User: A phenylalanine sits in a short helix near the N terminus of my target, a DUF4177 domain-containing protein from Actinomycetes. How does an antibody Fv meet it?

The target sequence is: MGIFKDAKANTASADAQKAAQAGQTVFVARFNYPATHHGLSGQIADWSVQIQAVESAGWRVEHFSVAADTKGRPEAYVMFRRH

The starting Fv is: VH: EVQLQESGPSLVKPSQTLSLTCSVTGDSIRNGLSSWIRKFPGNKLEYMGYIYYRDKTFYHPSLKSRISITRDTSKNQHYLQLSSVTTEDTATYYCANGEGEYWGEGTLVTVSA VL: DIVLTQSPATLSVTPGDSVSLSCRASQSVSDDLHWYQQKSHESPRLLIKYASELLSGIPSRFSGSGSGTDFTLSINSVETEDFGMYFCQQVHSNPITFGGGTKLEIK

Co-folded model of the target and the binder:
């Protein structure tokens, strides 16, 4: 796993750990547009890496929603619950 | 739309510290990765280093004793300080965010007596 | 440091030609390789992430391939706006490094 994916995973993990330390029972994250031209089908690795990092910090995806930003770029909004 | 702009001096004397600011609009730098890259005369690019969440940094080993990258998330700015400059530090300096999706316009810094 | 060697140093073509630019790494970088274009007086423009992932807004005539140590940027039917410098960048391990560049110029 390369430098940028590691940094994204570490950031997501740190946010999730901070939420748990604060006693939160729900954690909601937004994952930004994965800027790939060839991503019509298949894995969105940027989102997978970050979601895995949050779940490894003791959270579980409960709801997953996608919305477009003002330029039509998809963003994921993911609600996690303490696992 | 994310936009980056470098600011700072265009001329620095040898032995001084080069200080540059990158101002970012259109998104927060808080959860991202912010970096500095320079281009030497002759088209050689060098990735100087980066800063990301909780101010963790990495610096190019050749610069480690002279470089500092910091940020102020309340101003949405990140900074480069390069101490003890020589004429070999003459280059165009770029700030960048993300995995290389966003770059500033670049600023030419000349180190000359 | 991982050294990236780009060849050729200069590539002279006529618009409409199809071309391939090479980037070779001194050790495996998996697919952690990016391609940039830089035109005169402009900032670098990211074209391709992770060897083959074309960024939104980049024309489909650009494509990337390879893994490990041997990577190729291909431009199908070069247009006049494509002339300029092309750099590869590895993001596998620190320090992040760039190749020396290939200049794509009009014949």
């Amino acid at each position: 796993m390369g430098i940028f994916k590691d940094a994204k995973a570490n950031t997501a993990s740190a946010d999730a750990q901070k939420a748990a330390q604060a006693g939160q029972t729900v954690f909601v994250a937004r994952f930004n547009y994965p800027a790939t031209h060839h991503g019509l089908s298949g894995q969105i690795a940027d989102w997978s890496v970050q979601i895995q990092a949050v779940e490894s910090a003791g959270w579980r995806v409960e709801h997953f929603s996608v919305a477009a930003d003002t330029k039509g770029r998809p963003e994921a909004y993911v609600m996690f619950r303490r696992h | 739309e994310v936009q980056l702009q470098e600011s700072g001096p265009s001329l620095v004397k040898p032995s001084q510290t080069l200080s540059l600011t990158c101002s970012v609009t259109g998104d927060s730098i808080r959860n991202g990765l912010s970096s500095w890259i320079r281009k030497f005369p002759g088209n050689k690019l060098e990735y100087m280093g980066y800063i990301y969440y909780r101010d963790k940094t990495f610096y190019h080993p050749s610069l480690k004793s002279r470089i500092s990258i910091t940020r102020d998330t309340s101003k949405n700015q990140h900074y480069l300080q390069l101490s003890s400059v020589t004429t070999e530090d003459t280059a165009t300096y770029y700030c960048a965010n993300g995995e290389g999706e966003y770059w500033g316009e670049g600023t030419l810094v000349t180190v000359s007596a | 440091d991982i050294v990236l060697t780009q060849s050729p140093a200069t590539l002279s073509v006529t618009p409409g030609d199809s071309v391939s630019l090479s980037c070779r790494a001194s050790q495996s970088v998996s697919d952690d390789l990016h391609w940039y274009q830089q035109k005169s007086h402009e900032s670098p423009r990211l074209l391709i992430k992770y060897a083959s992932e074309l960024l939104s807004g980049i024309p489909s005539r650009f494509s990337g391939s390879g893994s490990g140590t041997d990577f190729t940027l291909s431009i199908n039917s070069v247009e006049t706006e494509d002339f300029g410098m092309y750099f590869c960048q590895q993001v596998h391990s620190n320090p992040i490094t760039f190749g020396g560049g290939t200049k794509l110029e009009i014949k």

Model: That residue, target Phe4, lies against heavy Leu33 and Glu99 and light Val91 and Ile96, numbering sequentially along each chain. All structures and changes in binding here are computed, not measured. Each mutant is compared with the parent, the best design up to that point.

User: What do heavy p.Arg30Ser and light p.Leu55Ile do together?

Model: Predicted binding is weaker, so the parent stays. In CDR-H1, Ser30 removes a like-charge pairing with target Lys18 but makes no steady contact itself. In CDR-L2, Leu55 grazes target Ala35, Thr36 and His37, while Ile55 misses Thr36. These small differences don't show which edit is costly.

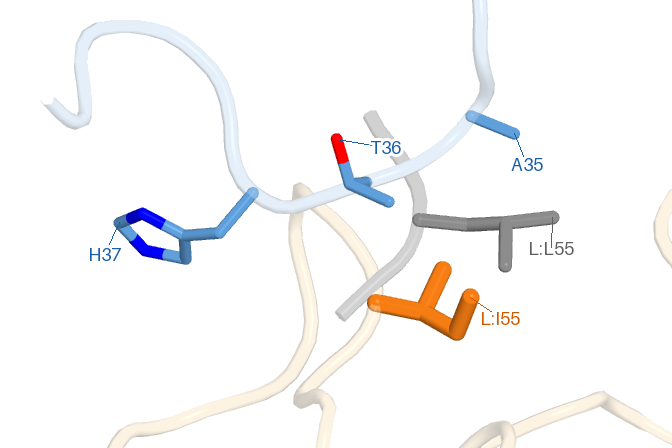
Light p.Leu55Ile is shown with the old side chain gray, the new one orange, and target Ala35, Thr36 and His37 blue. Only one of the repeated predictions is pictured each time, with dashes for its possible hydrogen bonds; the discussion ignores those that don't recur across predictions.

User: And light p.Val91Ile, in CDR-L3?

Model: This mutant is predicted to bind more weakly and is dropped. Both residues form a backbone hydrogen bond with target Ile3 and rest against target Phe4, so the contacts leave the loss unexplained.

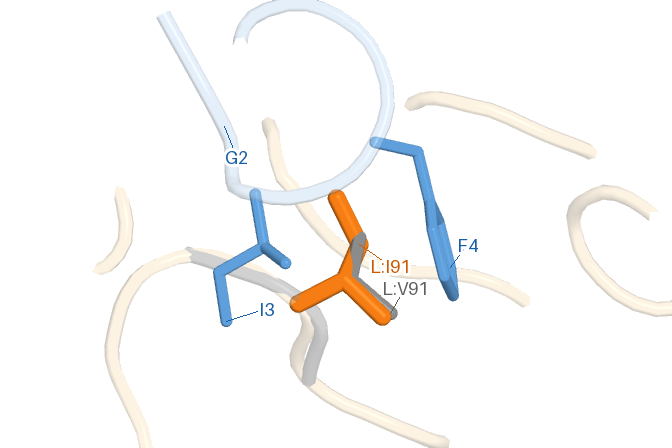
Light p.Val91Ile appears beside target Gly2, Ile3 and Phe4.

User: How about heavy p.Arg54Asp, in CDR-H2?

Model: Predicted binding is stronger, and this becomes the parent. Arg54 only brushes target Ala14 and Lys18, whereas Asp54 sits against target Thr11 and hydrogen-bonds to it. A short carboxylate plausibly suits that hydroxyl and avoids repelling the lysine.

Elsewhere, heavy Gly26 and Asn31 gain backbone hydrogen bonds to target Lys71 and Asn32, respectively, and heavy Asp27 forms a salt bridge with target Arg73. Heavy Tyr50 and Tyr53 give up some packing.

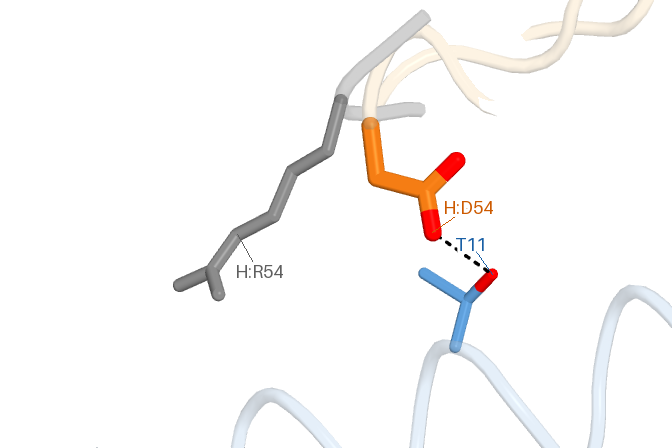
Heavy p.Arg54Asp is shown at target Thr11, with the old binder laid onto the new pose.

User: What about heavy p.Glu99Arg with light p.Leu54Thr?

Model: Predicted binding is much weaker, and both are discarded. Glu99, in CDR-H3, lies against target Phe4 and forms a salt bridge with target Lys8, despite nearby target Asp46. Light Leu54, in CDR-L2, just reaches target Thr36. The mutant has no reliable pose. An arginine facing Lys8 is a plausible cause, though the edits aren't separated.

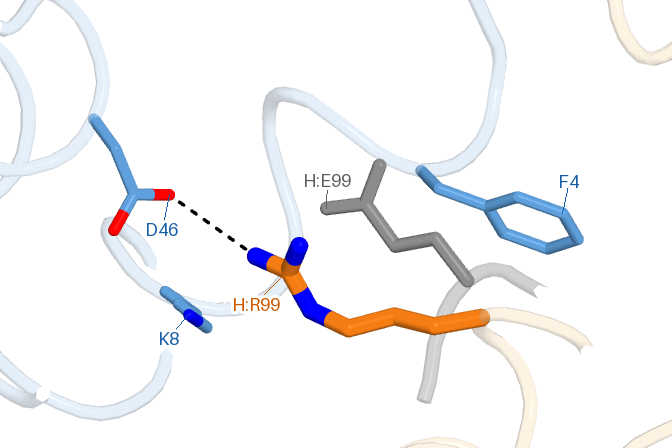
Heavy p.Glu99Arg is drawn with target Phe4, Lys8 and Asp46.

User: How do heavy p.Phe58Tyr and light p.Tyr50Leu fare?

Model: They give much weaker predicted binding, and neither is kept. In CDR-H2, Phe58 rests on target Ile3, a contact Tyr58 fails to hold. In CDR-L2, Leu50 still meets target Lys5 but lacks tyrosine's flat ring and hydroxyl. Either change could be responsible.

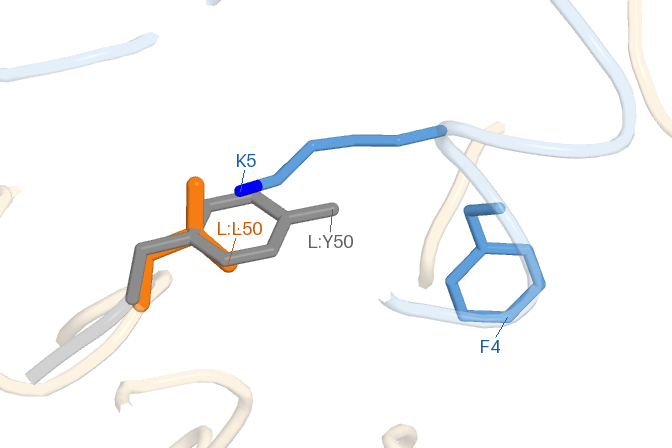
Light p.Tyr50Leu appears near target Phe4 and Lys5.

User: And light p.Tyr50Lys on its own?

Model: Binding is predicted to be far weaker, so Tyr50 stays. Its ring lies along target Lys5, while the lysine mutant cannot be placed confidently. Losing that surface and bringing positive charges together probably both hurt.

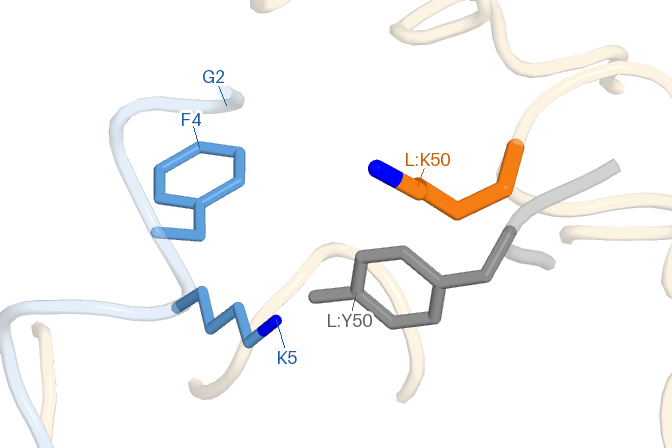
Light p.Tyr50Lys is shown with target Gly2, Phe4 and Lys5.

User: What does heavy p.Asp27Glu do in CDR-H1?

Model: Predicted binding is about the same, and the parent stands. Either acid forms the salt bridge with target Arg73, whose flexible side chain presumably accommodates the extra length.

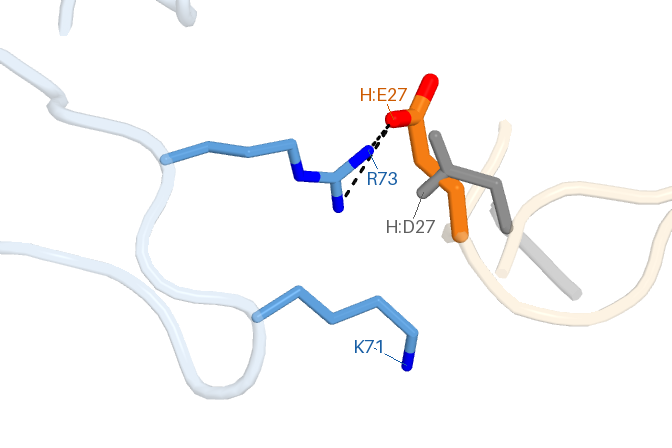
Heavy p.Asp27Glu is drawn beside target Lys71 and Arg73.

User: What happens with heavy p.Leu33Tyr plus heavy p.Glu101Leu?

Model: The prediction is much weaker binding, so both are dropped. In the parent, Leu33 of CDR-H1 contacts target Phe4, and Glu101 of CDR-H3 contacts target Ala35. The mutant yields no trustworthy pose. Burying a hydroxyl near Phe4 could be costly, but so could replacing the glutamate.

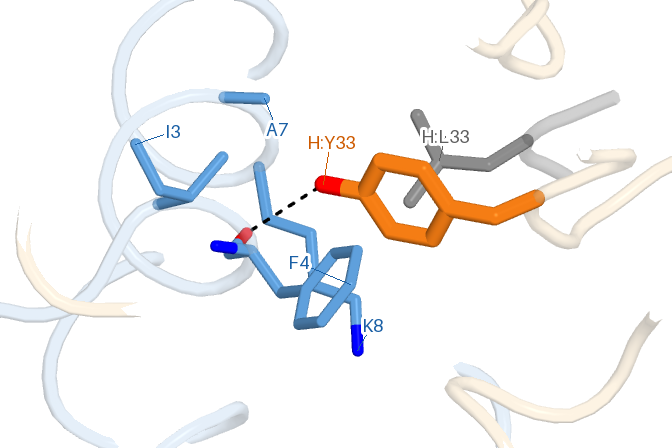
Heavy p.Leu33Tyr appears with target Ile3, Phe4, Ala7 and Lys8.

User: And heavy p.Tyr102Ile, in CDR-H3?

Model: Predicted binding hardly changes, and Tyr102 is retained. It only skims target Arg73, so there seems little to lose when Ile102 makes no lasting contact. Heavy Arg30 also comes near target Arg30, with no evident net penalty.

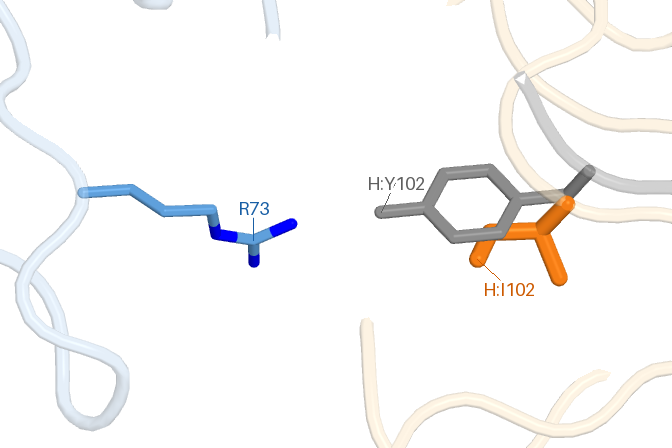
Heavy p.Tyr102Ile is shown near target Arg73.

User: How about heavy p.Asn31Tyr with light p.Asp32Leu?

Model: Predicted binding weakens, and the pair is discarded. In CDR-H1, Tyr31 trades a backbone hydrogen bond with target Asn32 for packing against target Thr11. In CDR-L1, Leu32 touches target Met1 and Gly2 but cannot make aspartate's hydrogen bond to the Gly2 backbone. The heavy chain's bonds to target Lys71 and Arg73 also go. New contacts appear, but apparently don't compensate.

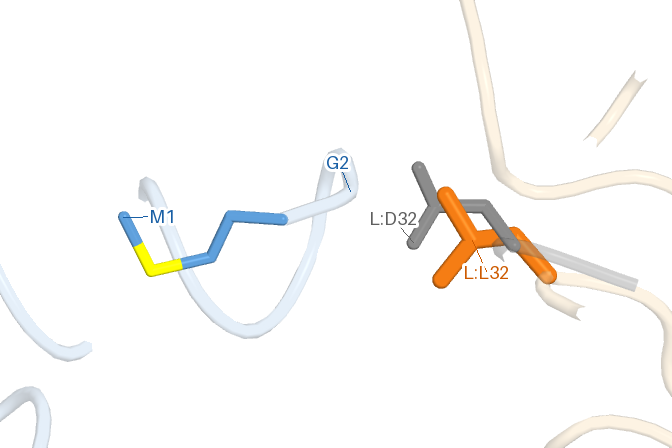
Light p.Asp32Leu is drawn with target Met1 and Gly2.

User: What does light p.Val91Ser do?

Model: It makes predicted binding much weaker, so Val91 stays. Serine keeps the backbone bond to target Ile3 and still touches target Phe4, but a small polar side chain probably covers that ring poorly. Heavy CDR-H1 also loses its bonds to target Asn32, Lys71 and Arg73, while gaining a salt bridge to target Asp15.

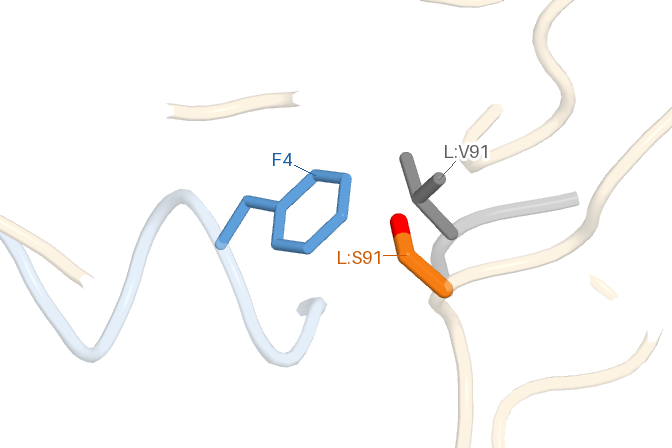
Light p.Val91Ser appears against target Phe4.

User: And light p.Asp32Ile alone?

Model: Far weaker binding is predicted, and Asp32 remains. Like leucine, isoleucine touches target Met1 and Gly2 without hydrogen-bonding to the Gly2 backbone. Heavy Tyr47 and Phe58 also lose contact with target Phe4 and Ile3, respectively. This isolated edit suggests that a polar partner for the backbone matters more here than extra hydrophobic contact.

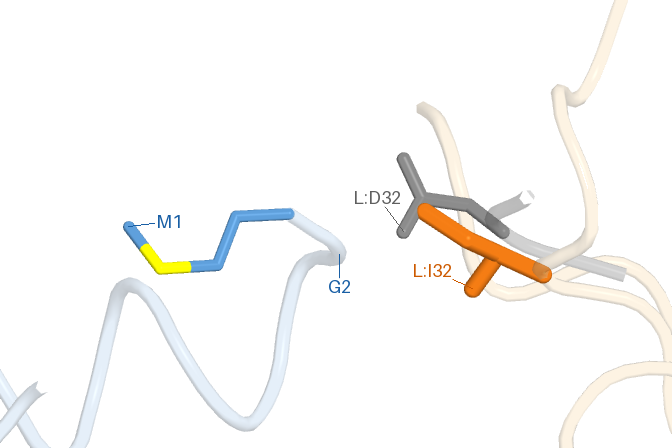
Light p.Asp32Ile is shown beside target Met1 and Gly2.

User: What about heavy p.Leu33Phe together with light p.Val91Ile?

Model: The pair gives stronger predicted binding, and both enter the parent. Leu33 contacts target Phe4, whereas Phe33 also covers target Ala7 and Lys8, spreading a nonpolar ring along the helix. Ile91 keeps valine's contacts with target Ile3 and Phe4. Since Ile91 alone is unfavorable in the starting design, Phe33 is the likelier contributor, but it is never tested alone and the two may cooperate.

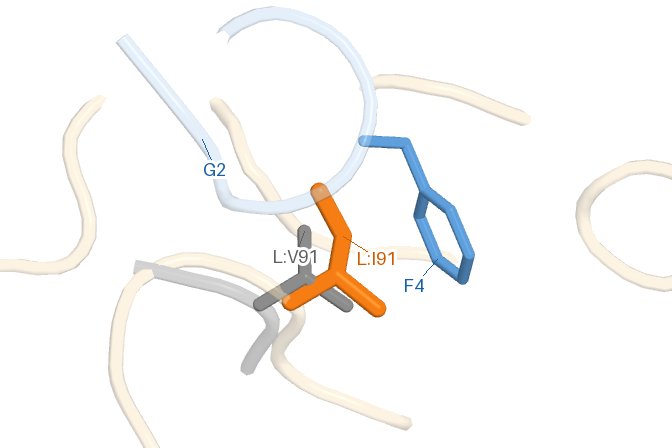
Light p.Val91Ile is drawn with target Gly2 and Phe4.

User: And light p.Asn94Ser, in CDR-L3?

Model: Predicted binding is essentially unchanged, so the parent keeps Asn94. Both small polar residues merely graze target Ile3, which fits a peripheral role.

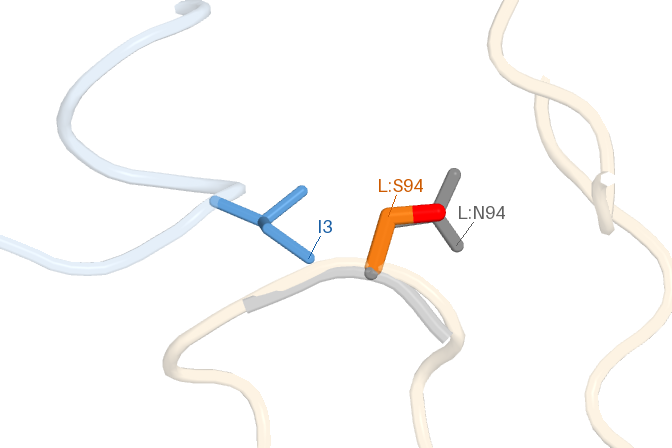
Light p.Asn94Ser appears near target Ile3.

User: How does light p.Leu55Glu fare?

Model: Predicted binding strengthens, making this the parent. Leu55 brushes target Ala35 and Thr36, while Glu55 has no steady target contact, so the benefit seems indirect. Light Lys49 gains a hydrogen bond to the target Ala35 backbone as light Ser56 loses one. Light Tyr50 now hydrogen-bonds to target Lys5, and heavy Val2 meets target Lys71. The glutamate may help settle its neighbors, though the contacts don't establish how.

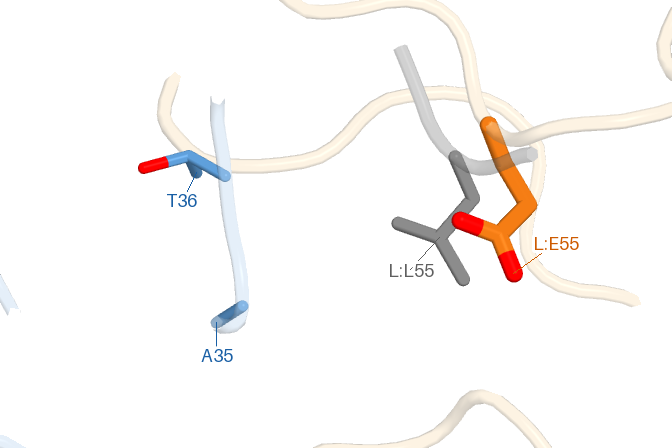
Light p.Leu55Glu is shown with target Ala35 and Thr36.

User: What happens with heavy p.Tyr52Val, in CDR-H2?

Model: Predicted binding becomes much weaker, so Tyr52 stays. Its ring lies across target Lys8 and Thr11, and valine seems too short to reach them. The pose shifts, adding contacts at target Ile3 and Thr11 but pulling heavy Val2, Gly26 and Asp27 off target Lys71.

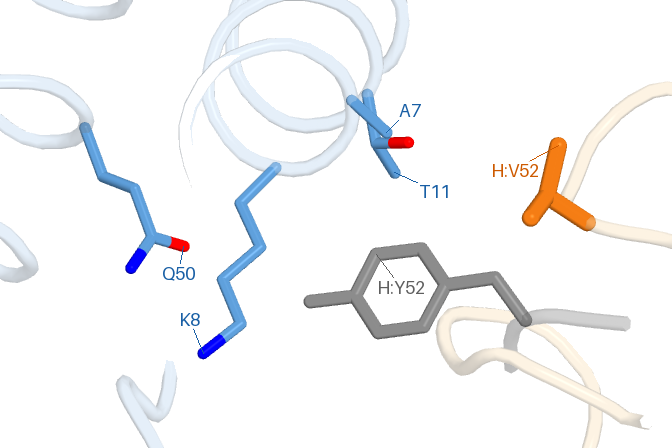
Heavy p.Tyr52Val is drawn among target Ala7, Lys8, Thr11 and Gln50.

User: And light p.Ile91Pro?

Model: This mutant is expected to bind far more weakly and is dropped. The backbone bond to target Ile3 and the contact with target Phe4 both survive, so local contacts don't explain it. Proline may constrain CDR-L3 unfavorably, and the heavy chain loses contacts with target Lys71.

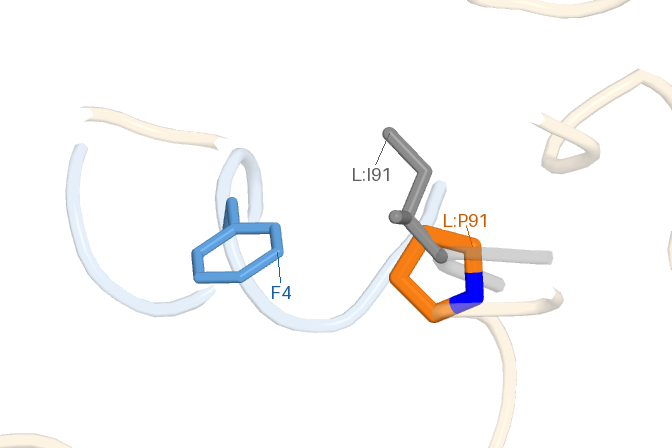
Light p.Ile91Pro appears beside target Phe4.

User: What do heavy p.Gly26Ala and heavy p.Asp54Glu do together?

Model: Predicted binding is much weaker, and the parent stands. Ala26 preserves the backbone bond to target Lys71, although heavy Val2 and Asp27 lose their packing there. Glu54 gives up the hydrogen bond to target Thr11 and approaches the like charge of target Asp15. The longer acid may overshoot its partner, but the alanine could share the blame.

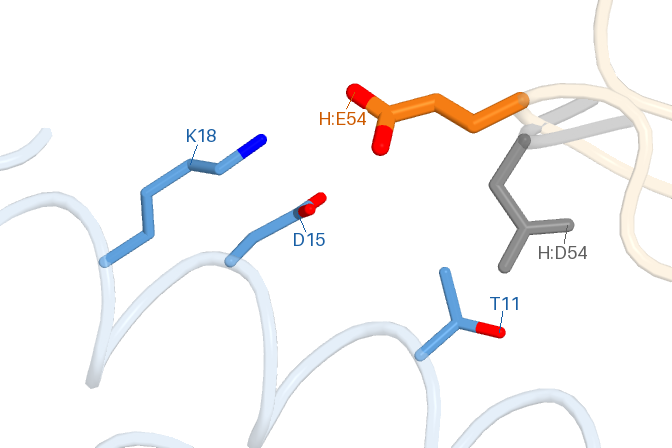
Heavy p.Asp54Glu is shown with target Thr11, Asp15 and Lys18.

User: Which design comes out best overall?

Model: The one carrying heavy p.Leu33Phe and p.Arg54Asp with light p.Leu55Glu and p.Val91Ile. Its predicted binding is much stronger than that of the starting Fv, and its interface is modelled with confidence.

Its sequence is: VH: EVQLQESGPSLVKPSQTLSLTCSVTGDSIRNGFSSWIRKFPGNKLEYMGYIYYDDKTFYHPSLKSRISITRDTSKNQHYLQLSSVTTEDTATYYCANGEGEYWGEGTLVTVSA VL: DIVLTQSPATLSVTPGDSVSLSCRASQSVSDDLHWYQQKSHESPRLLIKYASELESGIPSRFSGSGSGTDFTLSINSVETEDFGMYFCQQIHSNPITFGGGTKLEIK

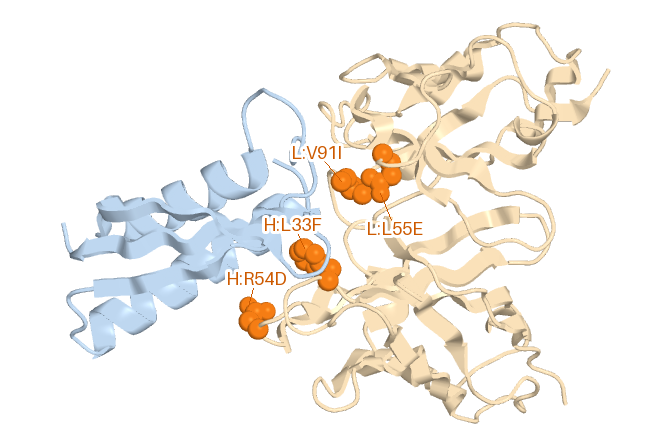
The whole final complex shows the target in pale blue, the binder in pale orange, and side chains that differ from the start as orange spheres.

User: So what does this target want from a binder?

Model: The predictions favor a hydrophobic cradle for target Ile3 and Phe4, built from heavy Phe33, Tyr50 and Phe58 and light Ile91 and Ile96. Light 91 suits a branched nonpolar residue, with isoleucine favored only in combination with heavy Phe33. Tyrosines at heavy 52 and light 50 lie against target Lys8 and Lys5, respectively.

Around that core, they favor well-placed acids: light Asp32 for the target Gly2 backbone, heavy Asp54 for target Thr11, heavy Glu99 for target Lys8, and either acid at heavy 27 for target Arg73. Glutamate at light 55 seems to help indirectly, while heavy 102 and light 94 tolerate the substitutions tried.

The predictions argue against serine or proline at light 91, a hydrophobic residue at light 32, a small side chain at heavy 52, and positive charge facing the target's lysines. With less certainty, they also disfavor lengthening the acid at heavy 54 toward target Asp15.